Side-chain changes in a nanobody modelled against a PqqD family protein

The target was a PqqD family protein from Novosphingobium, possibly a single domain of it.

Target sequence: MTPPLTGPISKRHDSFVETAIDDETVMMSLQSGDFFSLRGSAAAIWELLDGTRDRAAICAQLALEHTAQPDDIARDVDAFLNDLVSAGLIAAG

Starting nanobody, numbered sequentially along the chain: QVQLQESGGGLVQAGGSLRLSCAASGRTSSIATMGWFRQAPGKEREFVATVIIKYDFIVYADFVKGRFTLSRDNAKNMVYLQMNSLKPEDTAVYYCGAGESREDWRSESGVDYWGQGTQVTVSS

Structure prediction before any mutation:
């Protein structure tokens, strides 16, 4: 059981470094040294995590920009946000 | 219920490149992660790279340092590892691994299916 993130979601800028290369965002965790590569929907979600949007706002924005069904968007957003939390890259609130 | 088959290993000189392939067959709809681990002689098997398939979130171990690129072909259930700037310390058997859960995605315990491995040997 994974508790949902609540409140505006922001990047933990002290926990990673980031650069954009063409259509890819590459990040390195300062805690683990792991590298992450984001493309497509992952990159789109990542760019919305600016501290001003909660989960619902993220889903709403994606629905304006994509033809995917709202329930599919919500599932993808929830799953990806949980993975970002596990990697130590984001926080809510 | 899932079979993984690696290919593309071989002998290469330091500084060279190799591309590993992993083909998944069987009940592949259950797979949430696919990636690569490696085991050098006398060492524990270690994480190299994995993708969380649903949204192309790719994680690389710190020793990769941009030298390896993981990619995939959804239509063929294929995952590739492009290995550039190879060093003698990259010599290992490389295993394709697949997991049904996104939990523990960088750990052996998160891998439900293993390939037989493909040897990569980097000579100086």
């Amino acid at each position: 059981m994974t508790p949902p993130l609540t409140g505006p979601i922001s990047k933990r800028h002290d926990s990673f470094v980031e650069t954009a290369i063409d259509d890819e965002t590459v990040m390195m965790s300062l805690q683990s040294g792991d590298f992450f590569s984001l493309r497509g929907s992952a990159a789109a979600i990542w760019e919305l995590l600016d501290g001003t949007r909660d989960r619902a706002a993220i889903c709403a924005q994606l629905a304006l920009e994509h033809t995917a069904q709202p329930d599919d968007i919500a599932r993808d957003v929830d799953a990806f946000l949980n993975d970002l939390v596990s990697a130590g890259l984001i926080a809510a609130g | 219920q899932v079979q993984l088959q690696e290919s593309g290993g071989g002998l290469v000189q330091a500084g060279g490149s190799l591309r590993l392939s992993c083909a998944a067959s069987g009940r592949t709809s259950s797979i949430a992660t696919m990636g690569w681990f490696r085991q050098a002689p006398g060492k524990e098997r270690e994480f190299v790279a994995t993708v969380i398939i649903k949204y192309d979130f790719i994680v690389y171990a710190d020793f990769v340092k941009g030298r390896f690129t993981l990619s995939r072909d959804n239509a063929k259930n294929m995952v590739y590892l492009q290995m550039n700037s190879l060093k003698p310390e990259d010599t290992a058997v490389y295993y394709c691994g697949a997991g049904e859960s996104r939990e523990d995605w960088r750990s052996e315990s998160g891998v439900d299916y293993w390939g037989q491995g493909t040897q990569v040997t980097v000579s100086s």

All structures and binding outcomes were predicted by computer, and none was measured.

1. With threonine in place of Ile58 in CDR2, the binder likely ranked above the starting design. The starting design had no reliable docking position, whereas Thr58 formed a backbone-to-backbone hydrogen bond with Ser37, on a target strand. Since that bond involves neither side chain, the smaller, polar threonine probably helped indirectly. This variant became the template, the best design so far, against which later changes were judged.

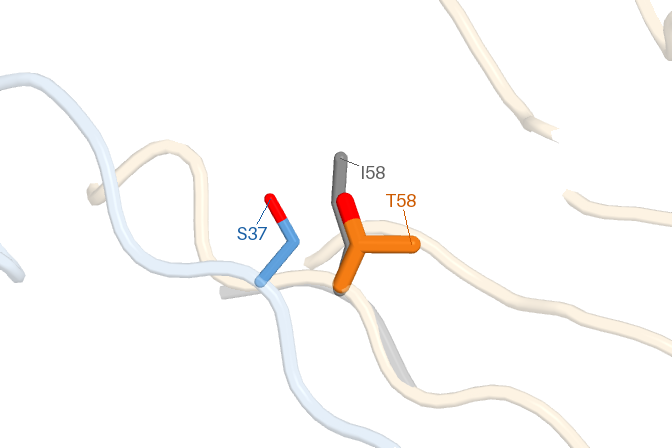
Threonine in place of Ile58 beside target Ser37, with the old side chain gray, the new one orange and target residues blue. Here and below, any dashes link polar atoms that lie close in one sampled model; the text counts only contacts that most of the models share.

2. With proline in place of Lys54 in CDR2, affinity probably stayed level with the template. Lysine had formed a salt bridge with the target's Asp76 but lay near the like-charged Arg75; proline only grazed Asp76. The binder's Tyr55 and Phe57 gained packing, while Tyr55 and Asp62 lost backbone hydrogen bonds. Gains and losses may have cancelled, and lysine was retained.

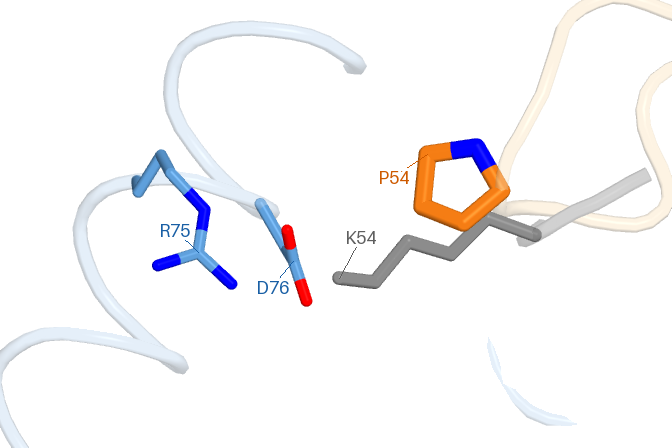
Proline in place of Lys54, with target Arg75 and Asp76.

3. With valine in place of Phe57 in CDR2, the predicted grip loosened sharply. Phenylalanine had rested against the target's Phe36, Leu38, Phe80 and Leu84, a hydrophobic patch between strand and helix. The variant could not be docked reliably, perhaps because valine was too short to fill this space.

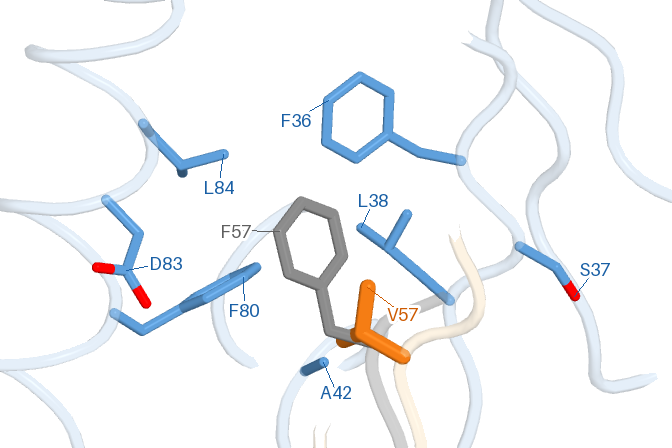
Valine in place of Phe57, with target Phe36, Leu38, Phe80 and Leu84.

4. With tryptophan in place of Tyr55 in CDR2, modelled engagement of the target waned. Tyrosine had packed against the target's helical residues Ala42 and Phe80 and shared a backbone hydrogen bond with Ala42. No dependable binding mode remained, suggesting that the larger ring fitted poorly.

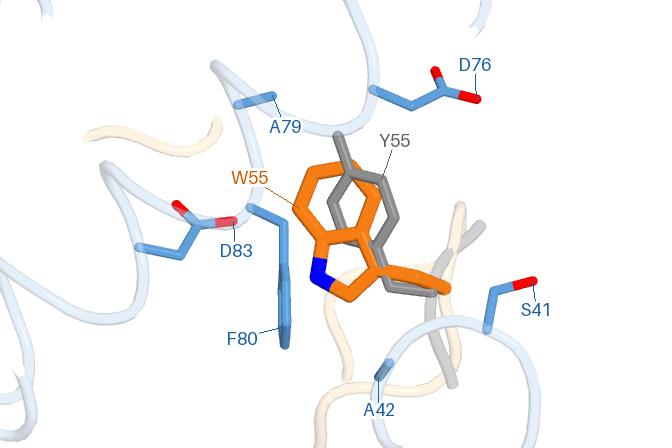
Tryptophan in place of Tyr55, with target Ala42, Phe80 and their neighbours.

5. With tyrosine in place of Phe57, predicted affinity fell far below that of the template. The complex became uncertain, although only a hydroxyl had been added. The target's hydrophobic patch plausibly offered that group neither room nor a hydrogen-bonding partner.

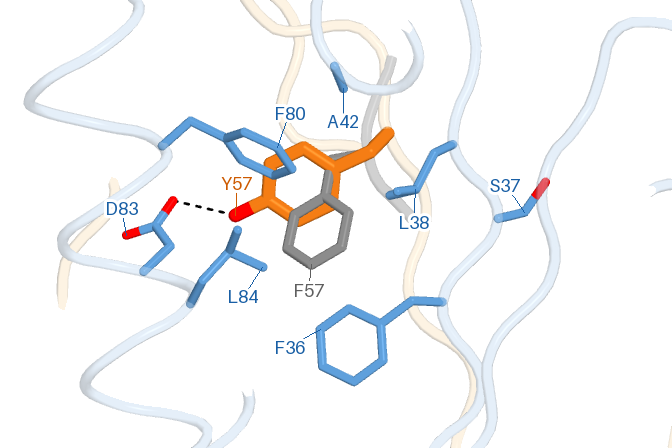
Tyrosine in place of Phe57, with target Phe36, Leu38, Phe80 and Leu84.

6. The next variant carried leucine in place of Ile52 and tryptophan in place of Tyr55 in CDR2, with histidine in place of Arg106 in CDR3; the model estimated greatly diminished binding. Ile52 had brushed the target's Asp83, and Arg106 had formed a salt bridge with its Asp34. No reliable complex emerged. Tryptophan alone had done less harm, so the other changes probably contributed, though their shares were unresolved.

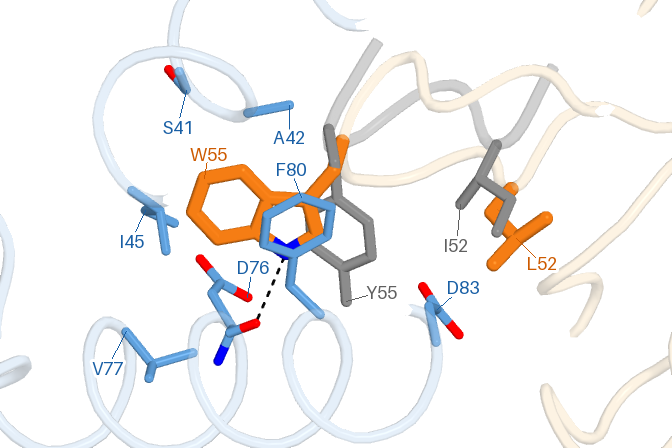
Tryptophan in place of Tyr55 and leucine in place of Ile52, with target Ala42, Phe80 and Asp83.

7. With lysine in place of Phe57, the binder likely ranked far below the template. Its position on the target was no longer well defined. Burying a charge against the target's Phe36, Leu38 and Phe80 would be costly, which may explain the result.

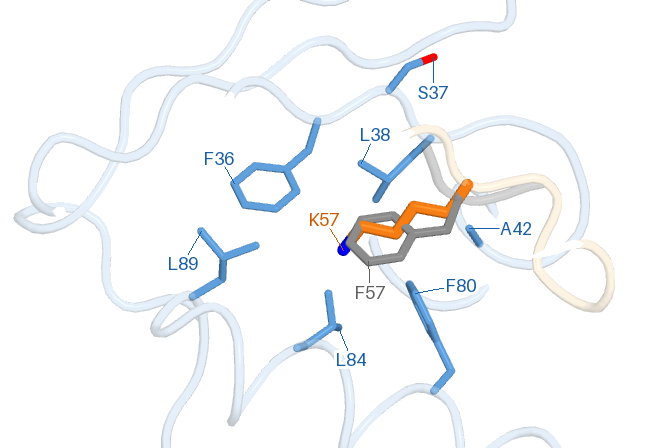
Lysine in place of Phe57, laid onto the template's pose, with target Phe36, Leu38 and Phe80.

8. With proline in place of Tyr55 and asparagine in place of both Asp56 and Phe57, affinity probably sank far below the template's. Asp56, also in CDR2, had packed on the target's loop residue Arg39 and bonded to its backbone. The variant lacked both aromatic rings and found no convincing placement, but no single change could be blamed.

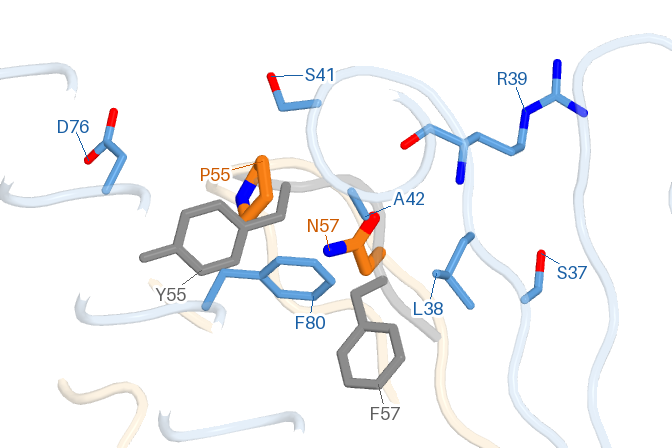
Proline in place of Tyr55 and asparagine in place of Phe57, laid onto the template's pose, with target Leu38, Ala42 and Phe80.

9. With leucine in place of Phe57, the predicted grip neither tightened nor loosened appreciably. Leucine still packed on the target's Phe36 and Leu38 but no longer on Phe80 or Leu84, while the binder's Tyr55 gained contact with target Ala79. The position thus seemed to need a nonpolar side chain longer than valine, though not necessarily a ring. The template kept phenylalanine.

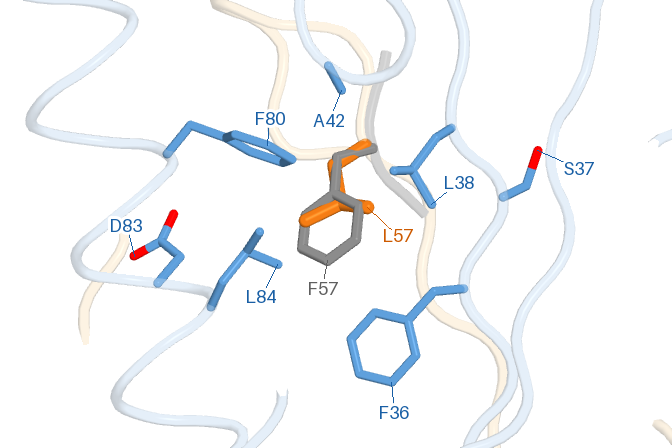
Leucine in place of Phe57, with target Phe36, Leu38, Phe80 and Leu84.

10. With phenylalanine in place of Thr58, computed engagement of the target waned. The backbone bond to target Ser37 survived, and the binder's Tyr55 and Trp105 gained packing. However, Tyr55 lost its backbone bond to target Ala42, and Asp56 lost its hold on target Arg39. Together with the original isoleucine, this suggested that bulky hydrophobic residues here unsettled CDR2.

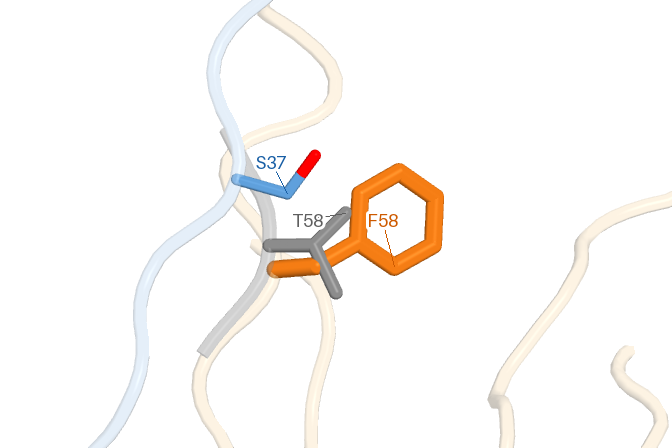
Phenylalanine in place of Thr58, with target Ser37.

11. With proline in place of Arg102 in CDR3, predicted affinity increased relative to the template. Arginine had formed a salt bridge with the target's Asp83 and both packed on and hydrogen-bonded to its Ala79; proline kept only the packing. The binder's Glu103 gained a hydrogen bond to target Asn82 and Tyr55 reached Ala79, although Phe57 left target Leu84 and Asp62 neared the like-charged target Asp34. Proline may have stiffened the loop in a useful shape, and this variant became the template.

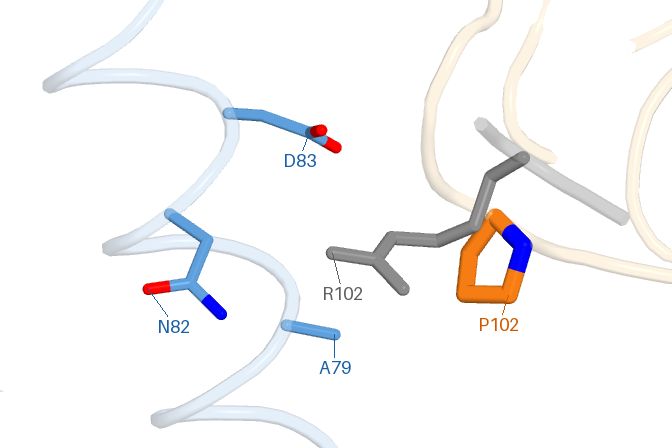
Proline in place of Arg102, with target Ala79, Asn82 and Asp83.

12. For glycine in place of Asp56, lysine in place of Phe57 and tyrosine in place of Pro102, the model estimated greatly diminished binding. These positions had contacted the target's Arg39, hydrophobic patch and Ala79, respectively, and the variant had no trustworthy docking position. Lysine alone had been similarly damaging, so little could be inferred about the other changes.

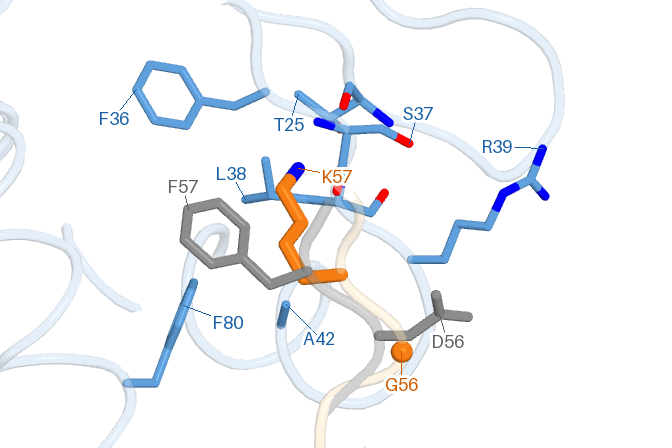
Lysine in place of Phe57 and glycine in place of Asp56, laid onto the template's pose, with target Phe36, Leu38, Arg39 and Phe80.

13. With serine in place of Ile52, the binder likely ranked alongside the template. The serine hydrogen-bonded to the target's Asp83, which isoleucine had only skimmed. The binder's Phe57 gained packing on target Asp83 and Leu84, while Lys54 lost its packing on target Asp76. The new bond may have merely replaced one to water, and the template was unchanged.

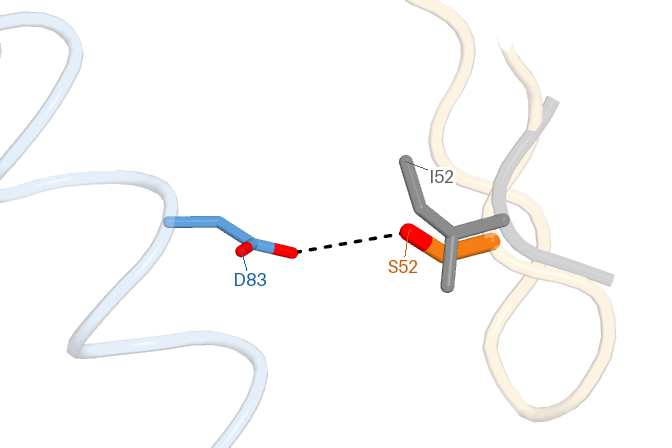
Serine in place of Ile52, with target Asp83.

14. With proline in place of Lys54, now in a binder carrying Pro102, affinity probably rose above the template's. Here lysine had packed on the target's Asp76 without a salt bridge, while still lying near its Arg75. Proline lightly touched target Ser41 and Asp76. Unlike in the second variant, the repulsion was apparently relieved without sacrificing a favourable charge pair. The change was carried forward.

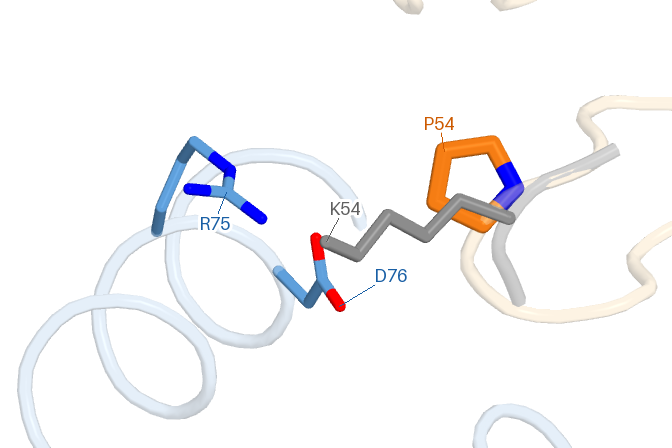
Proline in place of Lys54, with target Arg75 and Asp76.

15. With serine in place of Thr33 in CDR1, serine in place of Ile52 and glycine in place of Asp104 in CDR3, the predicted grip tightened. Position 33 made no lasting contact before or after, and Ser52, like isoleucine, only grazed the target's Asp83. Asp104 had lacked a steady partner, whereas Gly104 bonded to Asp83 through its backbone. The binder's Glu103 gained packing on target Ala79 and Asn82, despite nearing the like-charged Asp83. Removing an acidic side chain may have let CDR3 approach the helix, but that change was not isolated. All three entered the template.

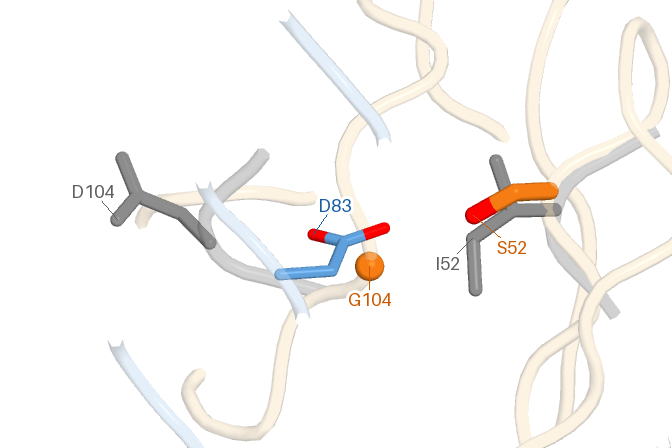
Serine in place of Ile52 and glycine in place of Asp104, with target Asp83.

16. With isoleucine in place of Tyr55, glycine in place of Pro102 and serine in place of Arg106, modelled engagement waned markedly. Isoleucine kept most of tyrosine's packing but lost contact with target Ala79 and the hydrogen bonds to target Ala42 and Asp83. Gly102 and Ser106 made no steady contacts, so the salt bridge to target Asp34 disappeared, and the binder's Glu103 left Ala79. Any of these losses could have mattered.

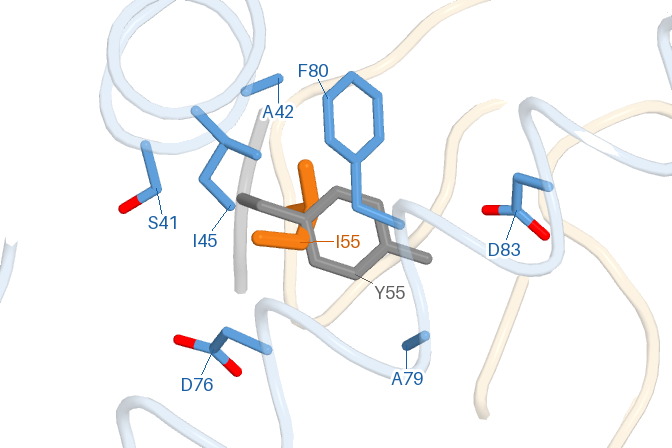
Isoleucine in place of Tyr55, with target Ala42, Ala79, Phe80 and Asp83.

17. With lysine in place of Ser52, predicted affinity decreased relative to the template. Lysine packed on the target's Asp83 and formed a salt bridge with it, and the binder's Phe57 reached target Leu84. However, the binder's Tyr55 lost its packing on target Ala42, and Glu103 its packing on target Ala79. The long, charged side chain may have displaced neighbours worth more than the new bridge.

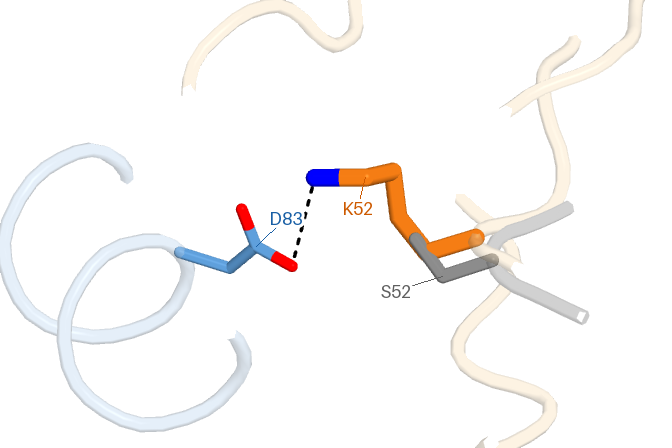
Lysine in place of Ser52, with target Asp83.

The best design was the fifteenth variant, which had acquired Ser33, Ser52, Pro54, Thr58, Pro102 and Gly104. It had a confidently modelled interface and was predicted to bind far better than the starting nanobody.

Final sequence: QVQLQESGGGLVQAGGSLRLSCAASGRTSSIASMGWFRQAPGKEREFVATVSIPYDFTVYADFVKGRFTLSRDNAKNMVYLQMNSLKPEDTAVYYCGAGESPEGWRSESGVDYWGQGTQVTVSS

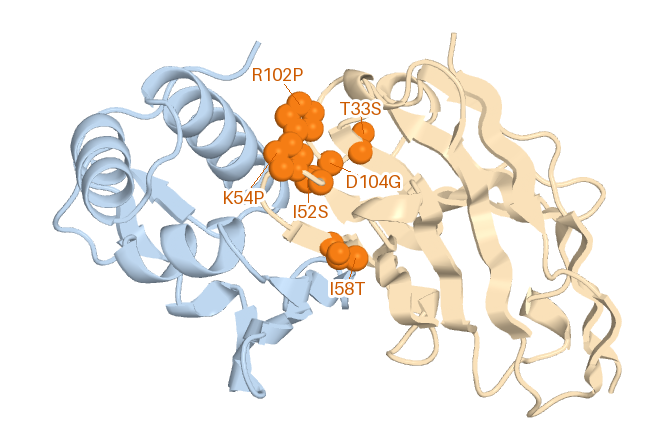
The final complex, with the target pale blue, the binder pale orange and side chains differing from the start shown as orange spheres.

The predictions favoured a binder whose CDR2 and adjoining framework ran along the target's strand, with backbone bonds from Asp56, Thr58 and Tyr60 to target Arg39, Ser37 and Phe35. Position 57 needed a sizeable nonpolar side chain, phenylalanine or leucine, against target Phe36 and Leu38; valine, tyrosine and lysine were strongly disfavoured. At position 55, tyrosine packed between the helices and bonded to target Ala42 and Asp83, and tryptophan was a poor substitute. Threonine suited position 58 better than larger hydrophobic residues.

Around this core, the predictions favoured proline at 102 and, with it present, at 54. The best design also used Glu103 and Gly104 against target Asn82 and Asp83, and Arg106 against target Asp34, although none was tested alone. Basic residues aimed at Asp83 from positions 52 or 102 were best avoided, since both formed salt bridges yet were predicted to bind less well than serine and proline, respectively.